Substitutions in an antibody Fv modelled against a Planktothrix iron-sulfur protein

The target is a 2Fe-2S iron-sulfur cluster-binding protein from Planktothrix, or possibly one domain of it: MDLTSSDSEINSQNNTPEIPVKTATIVFAKSGKTITCTENELILDVAEREGIPIPSSCRSGNCGTCQQKLIEGQIQYNNNPDAAKDLEPGMILTCSAQAINTVVIDA

The starting binder is an antibody Fv: VH: EVQLQQSGAELVRPGALVKLSCKASGFTIIDYFIHWVKQRPEQGLEWIGWIELQAGVTIYDPRFRGKASITADTSSNTAYLQLSSLTSEDAAVYYCATGKSGSIPHMAYWGQGTTLTVSA VL: DIQMTQSPSSLFASLGGKVTITCKASQDIDNDLAWFQHKPGKGPRLLIHYASTLQPGIPSRFSGSGSGRDYSFSISNLEPEDIATYYCLQSGAYSTFGGGTKLEIK

The predicted pose of the binder on its target:
């Protein structure tokens, strides 16, 4: 693990040696796409930029509209989304979830 | 031009292990999902699982866990299905199949099938 | 997981006629359903994906429809080459085939 600070020089993110944010991989199994991203990125944001259809509404974790099934792997939430405690087992809120290492989403 | 060429027919004994191959041409398997499907005449088609090599993920139908092992070798552009502890129930035709990434249908391209016979 | 009930298990029909095959899912599958043709000695052939979208090169006499849990597949103007077994497939991280429908034509 590279422990160099994420505060990169003003010149460029491309010139930042040793990025502290880990990469992550999301397999969107219904769409048949595998996307490399960072663990800081929200799964919904990754899906939207890659053209993967996931419904969204509040985007704050309050409504449950962005929920998707997590088939394998682990996620963490970037906030404390209220709707997460009401989800059926195996469901995650993609609008608040960040992938850890490798995850498979049924989307 | 996408093609999947499967290995030839196999005749094996009960309790043995067999490894079937599926060689791709016209695409690189690292960018695709490779599925395996079992076909017995009276049982129809049964989905076994898929491998995705970019992420290093393999998913199996629960009925095939412990029976099937799906692997691949990117250098030879070949996927494999290994079947262990063979019984007469494993005698079947086995297909590999794939589809293009995105919203393109899964299992649009199929191999020709490999017949597995299990006899004492 | 998801179960697919395909009906009927077999059909007998006349040339030039029309047949309809159905698949019912155990839960809403949001049109993630494909239809395949399978002939002995060959790999299955994808006909329709996303419930109703015809694959390139497939004749328009093949069609699919449905939503939610209930899906239908039809072949009109039946030809001798249509003799085959037909399967629906629910697609997702786990996939499930229907039990198949064997079509015979006079």
């Amino acid at each position: 693990m590279d422990l160099t600070s994420s505060d990169s020089e003003i010149n460029s993110q491309n010139n930042t040696p040793e990025i502290p944010v880990k990469t992550a991989t999301i397999v969107f199994a219904k769409s048949g796409k595998t996307i490399t991203c960072t663990e800081n990125e929200l799964i919904l944001d990754v899906a939207e930029r890659e053209g993967i259809p996931i419904p969204s509404s509040c985007r704050s974790g309050n409504c449950g509209t962005c929920q998707q099934k997590l088939i394998e792997g682990q996620i963490q939430y970037n906030n404390n989304p209220d709707a997460a405690k009401d989800l059926e087992p195996g469901m995650i809120l993609t609008c608040s979830a960040q992938a850890i290492n490798t995850v498979v989403i049924d989307a | 031009e996408v093609q999947l060429q499967q290995s030839g027919a196999e005749l094996v004994r009960p309790g043995a292990l067999v490894k079937l191959s599926c060689k791709a041409s016209g695409f690189t398997i690292i960018d695709y999902f490779i599925h395996w499907v079992k076909q017995r005449p009276e049982q129809g088609l049964e989905w076994i699982g898929w491998i995705e090599l970019q992420a290093g993920v393999t998913i199996y139908d629960p009925r095939f866990r412990g029976k099937a092992s799906i692997t691949a070798d990117t250098s030879s552009n070949t996927a494999y299905l290994q079947l262990s502890s063979l019984t007469s129930e494993d005698a079947a035709v086995y297909y590999c199949a794939t589809g293009k990434s995105g919203s393109i249908p899964h299992m649009a391209y199929w191999g020709q099938g490999t017949t597995l016979t299990v006899s004492a | 997981d998801i179960q697919m009930t395909q009906s009927p298990s077999s059909l007998f029909a006349s040339l030039g006629g029309k047949v309809t095959i159905t698949c019912k899912a155990s839960q809403d599958i949001d049109n993630d359903l494909a239809w395949f043709q399978h002939k002995p000695g060959k790999g299955p052939r994808l006909l329709i994906h996303y419930a109703s979208t015809l694959q390139p090169g497939i004749p328009s006499r093949f069609s699919g429809s449905g939503s939610g849990r209930d899906y239908s597949f039809s072949i009109s103007n039946l030809e001798p080459e249509d003799i085959a077994t037909y399967y629906c497939l629910q697609s997702g991280a786990y996939s499930t085939f229907g039990g198949g429908t064997k079509l015979e034509i006079k």

Residues are numbered sequentially along each chain. Binder residues are labelled VH or VL, and unlabelled residues belong to the target. All structures and binding outcomes here come from computation rather than experiment.

The site combines strand residues (T25, V27, G32, K33, T34, K69, T102 and V104) with loop residues (A29, K30, S31, I71, E72 and D106). Each mutant is made from, and compared with, the current lead, which is initially the starting Fv.

1. VH F33R is combined with VL Y94Q. VH F33, in CDR-H1, rests against V27, A29 and G32, while VL Y94, in CDR-L3, lies on I71. The pair is predicted to disfavor binding strongly. No reliable pose emerges. Both substitutions put a polar side chain where an aromatic ring covered nonpolar surface, a plausible cost, although their shares cannot be separated.

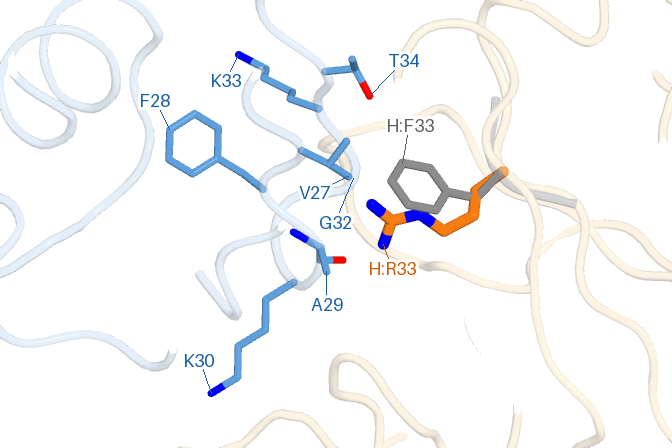
VH F33R, overlaid on the lead's pose near V27, A29 and G32, with the old side chain gray, the new one orange and target residues blue. These views use one predicted model apiece and draw its polar contacts as dashes; only those that persist from model to model count as bonds in the text.

2. VH F33T alone replaces the ring that covers V27, A29 and G32. With this substitution, predicted binding comes out weaker than for the current lead. The threonine makes no lasting contact, and VH W50 also loses its hold on V104. A short side chain probably cannot reach the patch, and the ring may also help to seat its neighbors.

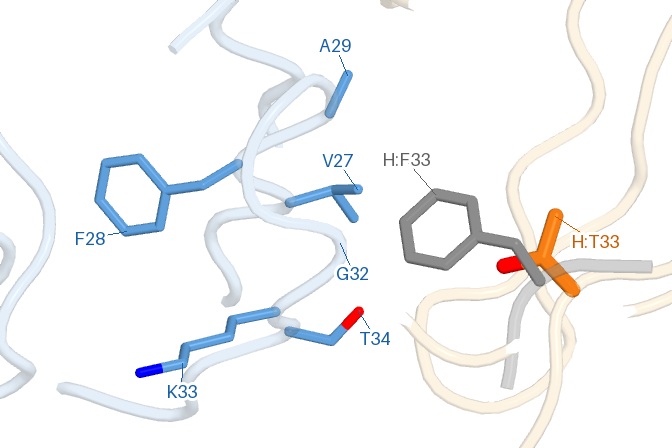
VH F33T beside V27, A29 and G32.

3. VH F33T is now paired with VL D32N. Besides the ring on V27, A29 and G32, this replaces a CDR-L1 aspartate that lies against K30 and forms a salt bridge with it. In the model, the combination hurts binding severely. The mutant has no dependable pose. Because it fares worse than VH F33T alone, losing the negative charge beside K30 probably adds to the damage, at least in this background.

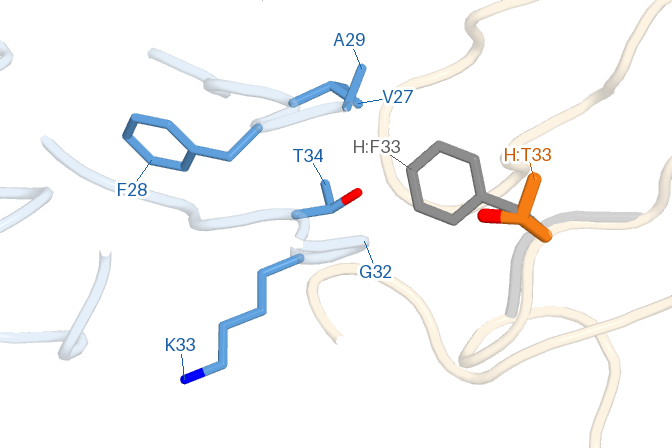
VH F33T, overlaid on the lead's pose near V27, A29 and G32.

4. VH G102S adds a small side chain in CDR-H3, where the glycine only grazes S31, G32 and K33. The expectation is that binding stays about the same. The serine settles against K33, so there seems to be room for it, but the added contact brings no evident benefit and the substitution is not kept.

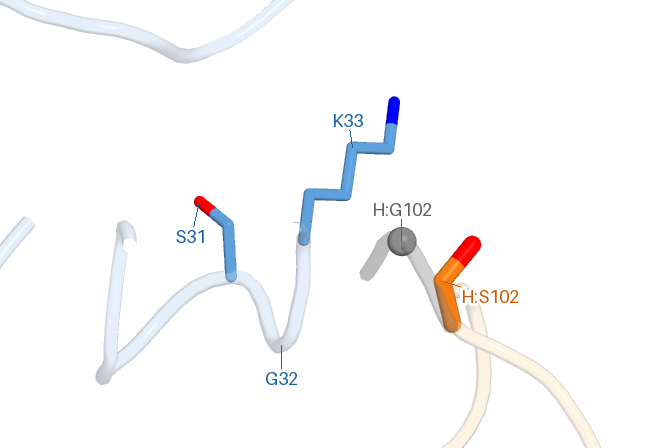
VH G102S beside S31, G32 and K33.

5. VH F33L/I59T alters both the ring over V27, A29 and G32 and a CDR-H2 isoleucine that leans on E72. This mutant shows a large loss of predicted affinity. Its pose cannot be placed with confidence. Leucine is hydrophobic but lacks the flat face of phenylalanine, and threonine offers less nonpolar surface than isoleucine, so either could be responsible.

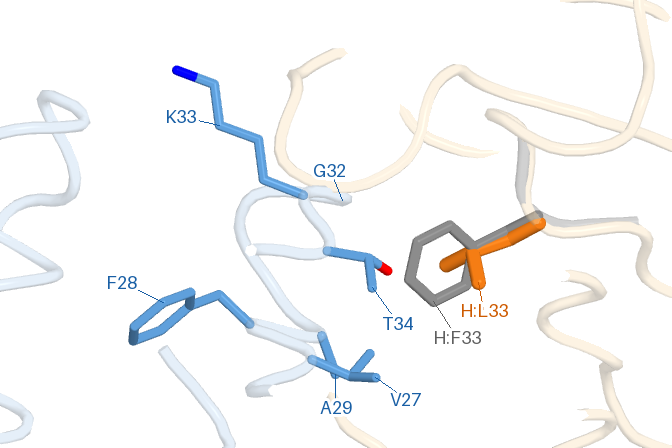
VH F33L, overlaid on the lead's pose near V27, A29 and G32.

6. VH I59R is combined with VL A93L. VH I59 contacts E72, while VL A93 fits against I71 and D106 and hydrogen bonds to D106 through its backbone. The computed effect on binding is highly detrimental. No convincing pose is found. Arginine could in principle pair with E72, but either substitution may crowd a close-fitting spot, and neither is tested alone.

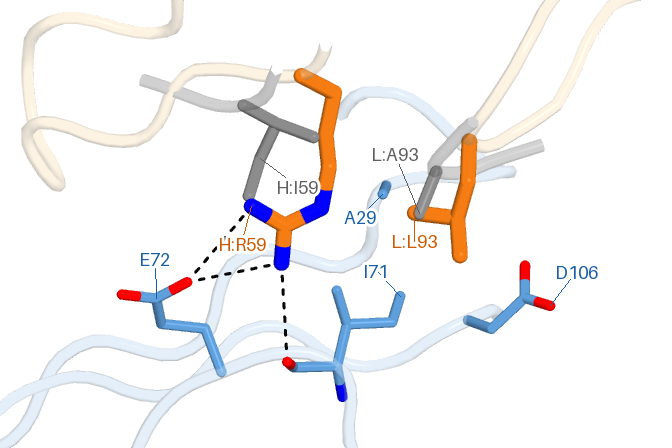
VL A93L and VH I59R with I71, E72 and D106.

7. VH A55Y changes a CDR-H2 alanine that just brushes T25, V27, T34 and T102. The substitution is predicted to disfavor binding heavily. The complex no longer has a trustworthy pose. The likely explanation is steric, since a methyl group already bordering these strands may leave no room for a tyrosine ring.

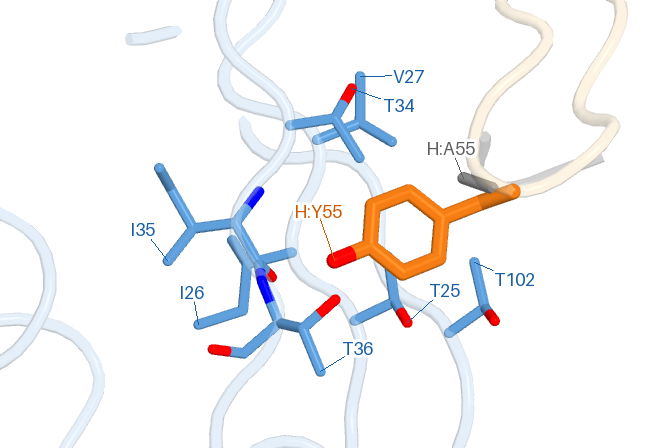
VH A55Y, overlaid on the lead's pose near T25, V27, T34 and T102.

8. VH G102K is paired with VL Y94R. The glycine skims S31, G32 and K33, and the tyrosine covers I71. With both substitutions, modelled binding is weaker than for the current lead. The new lysine lies against K33, bringing like charges together, while the arginine scarcely reaches I71. Repulsion and lost hydrophobic contact may both contribute.

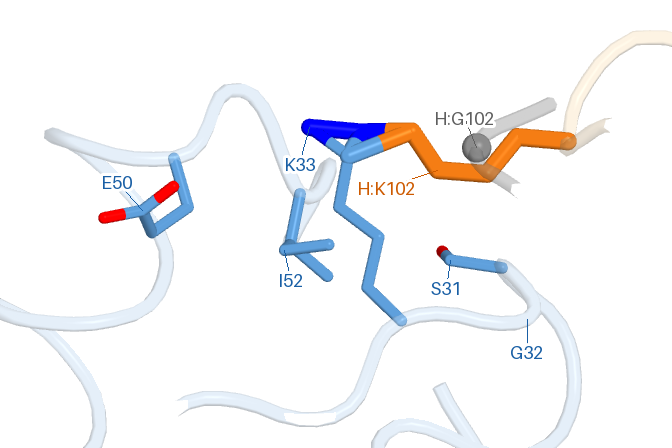
VH G102K near S31, G32 and K33.

9. VH G102I places a branched, nonpolar side chain at the same glycine beside S31, G32 and K33. By prediction, it hurts binding. The pose shifts: the isoleucine meets A29 and K30 and forms a backbone hydrogen bond with A29, and VH S101 and VH S103 engage K30. Meanwhile VH F33 leaves V27 and G32, and VH W50 leaves V104. Taken with the serine and lysine mutants, this suggests that only a small residue fits here without cost.

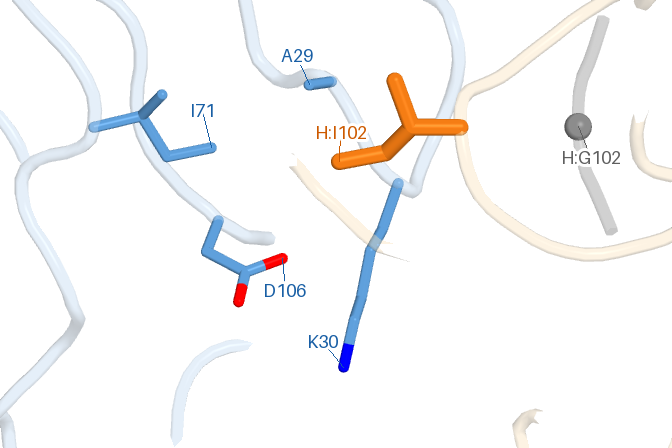
VH G102I near A29 and K30, with the previous binder overlaid on the new pose.

10. In VH E52N/M107F, the CDR-H2 glutamate touches and hydrogen bonds to T34, whereas the CDR-H3 methionine has no consistent target contact. The pair is expected to strengthen binding, and the mutant becomes the current lead. Asparagine keeps the hydrogen bond to T34, and phenylalanine stays off the target. A neutral amide may be cheaper to bury than a carboxylate, or the ring may steady CDR-H3 from within. Neither substitution can be credited alone.

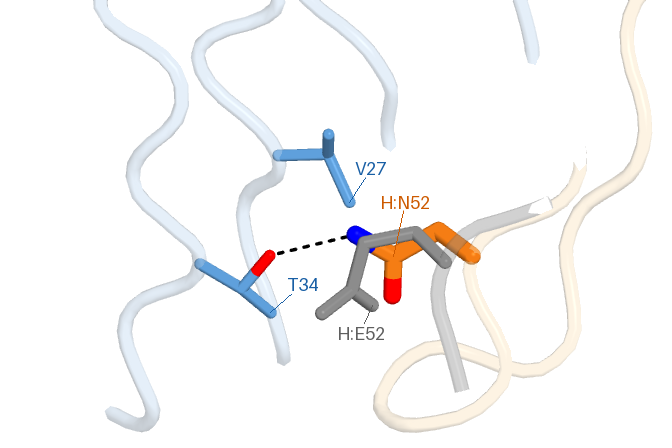
VH E52N beside V27 and T34.

11. VH Y32H replaces a CDR-H1 tyrosine that adjoins VH F33 but makes no stable contact with the target. The mutant gains predicted affinity and is carried forward. Histidine makes no stable contact either, and VL D32 no longer rests on K30. The contacts do not explain the gain, which may be indirect.

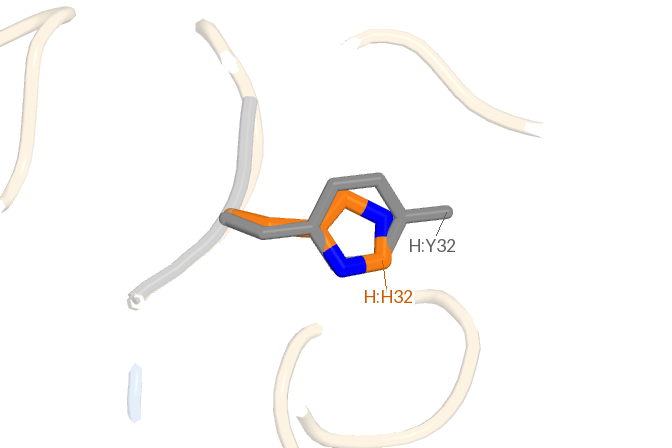
VH Y32H, with no target residue close enough to be drawn.

12. VH S101Q/P105I changes two CDR-H3 residues, neither in sustained contact with the target. The computed effect on binding is favorable, and both substitutions enter the current lead. Glutamine hydrogen bonds to T34 and VH H106 now lies against K30, although a hydrogen bond from VH Q54 to the T34 backbone is lost. The isoleucine remains off the target. The longer reach of glutamine may help, as may a loop freed from proline, but their effects are not isolated.

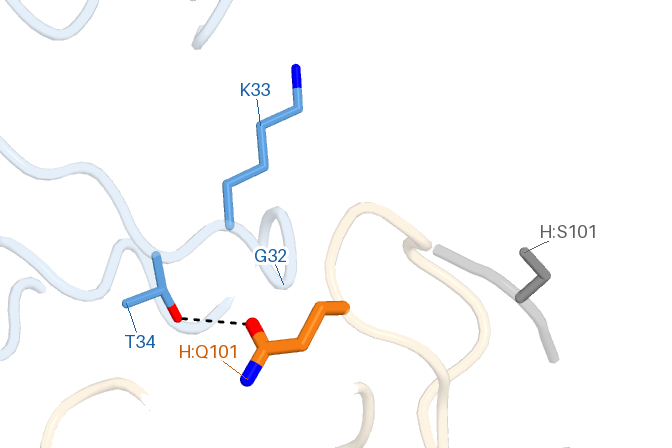
VH S101Q near G32, K33 and T34, with the previous binder overlaid on the new pose.

13. VL D32E lengthens an aspartate that by now only grazes K30. It is predicted to have an essentially neutral influence on binding, and the current lead is retained. Glutamate restores contact with K30 while keeping the negative charge. Closer approach to this flexible lysine apparently adds little.

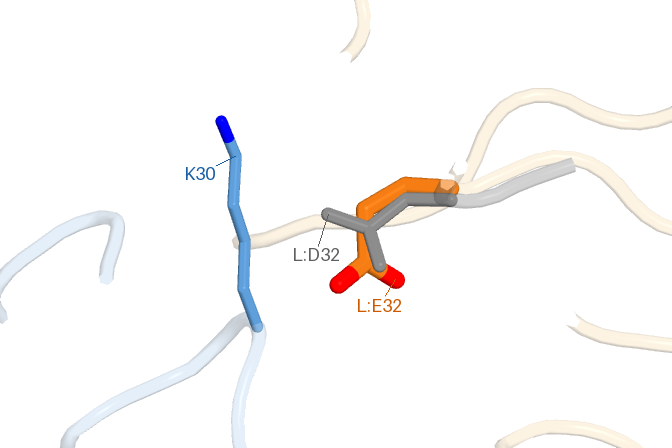
VL D32E beside K30.

14. VH S103G is combined with VL G92T. The CDR-H3 serine lightly touches S31 and G32, and the CDR-L3 glycine lightly touches A29, K30 and D106. With these substitutions, predicted binding comes out far weaker than for the current lead. The new glycine forms a backbone hydrogen bond with S31, and VH Q54 regains its bond to the T34 backbone. However, the threonine only brushes D106, VL A93 loses its packing there, and VH Q101 loses its bond to T34. Crowding in CDR-L3 or a looser CDR-H3 could account for the result.

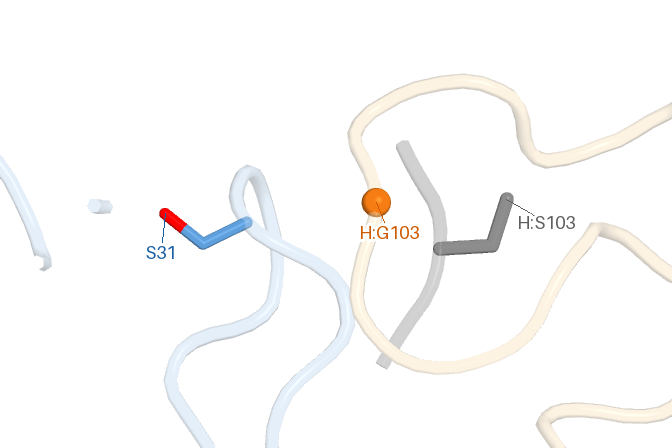
VH S103G beside S31.

15. VL G92S alone adds a side chain to the glycine bordering A29, K30 and D106. In the model, this hurts binding greatly. Serine contacts K30 and hydrogen bonds to D106, but VH F33 loses V27 and VH W50 loses V104. As may also be true of threonine, a side chain here seems to disturb the seating of the Fv, at a cost that a new hydrogen bond does not repay.

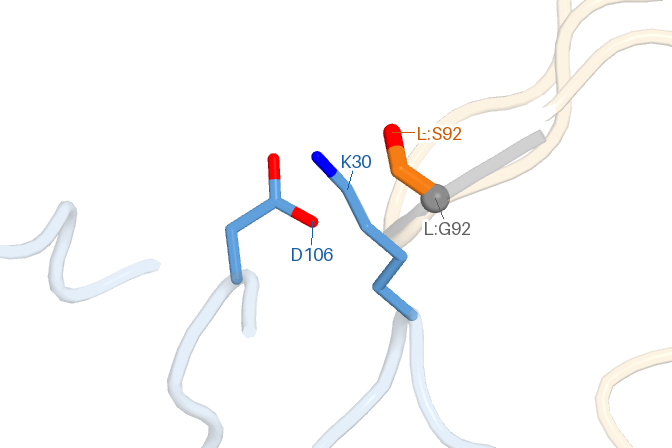
VL G92S with K30 and D106.

The best design overall is mutant 12, which carries VH Y32H/E52N/S101Q/P105I/M107F and an unchanged VL. It has a confidently modelled interface and is predicted to bind far better than the starting Fv.

Its sequence is: VH: EVQLQQSGAELVRPGALVKLSCKASGFTIIDHFIHWVKQRPEQGLEWIGWINLQAGVTIYDPRFRGKASITADTSSNTAYLQLSSLTSEDAAVYYCATGKQGSIIHFAYWGQGTTLTVSA VL: DIQMTQSPSSLFASLGGKVTITCKASQDIDNDLAWFQHKPGKGPRLLIHYASTLQPGIPSRFSGSGSGRDYSFSISNLEPEDIATYYCLQSGAYSTFGGGTKLEIK

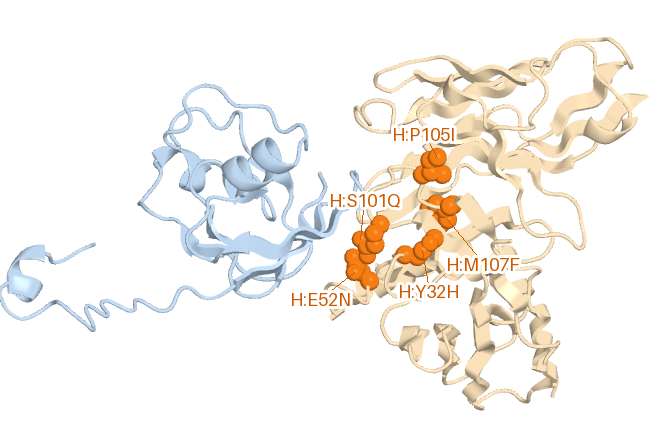
The final complex, with the target pale blue, the binder pale orange and side chains that differ from the start as orange spheres.

Against this target, the predictions favor an aromatic ring at VH F33 over V27 and G32, together with nonpolar cover of V104 by VH W50 and VH V57. Several weaker mutants lose the VH F33 and VH W50 contacts together. On the loops, VH I59, VL A93 and VL Y94 surround I71, and VL A93 bonds to D106 through its backbone, although these positions are only ever changed in pairs. Neutral amides at VH N52 and VH Q101 hydrogen bond to T34, and VH H106 bonds to the K30 backbone. An acidic residue at VL position 32, near K30, appears worth keeping.

The predictions also favor small residues where the chains approach closely: alanine at VH position 55, glycine or serine at VH position 102, and glycine at VL position 92. Bulk at these positions is best avoided, as are a positive charge facing K33 and new polar contacts gained at the expense of the packing on V27 and V104.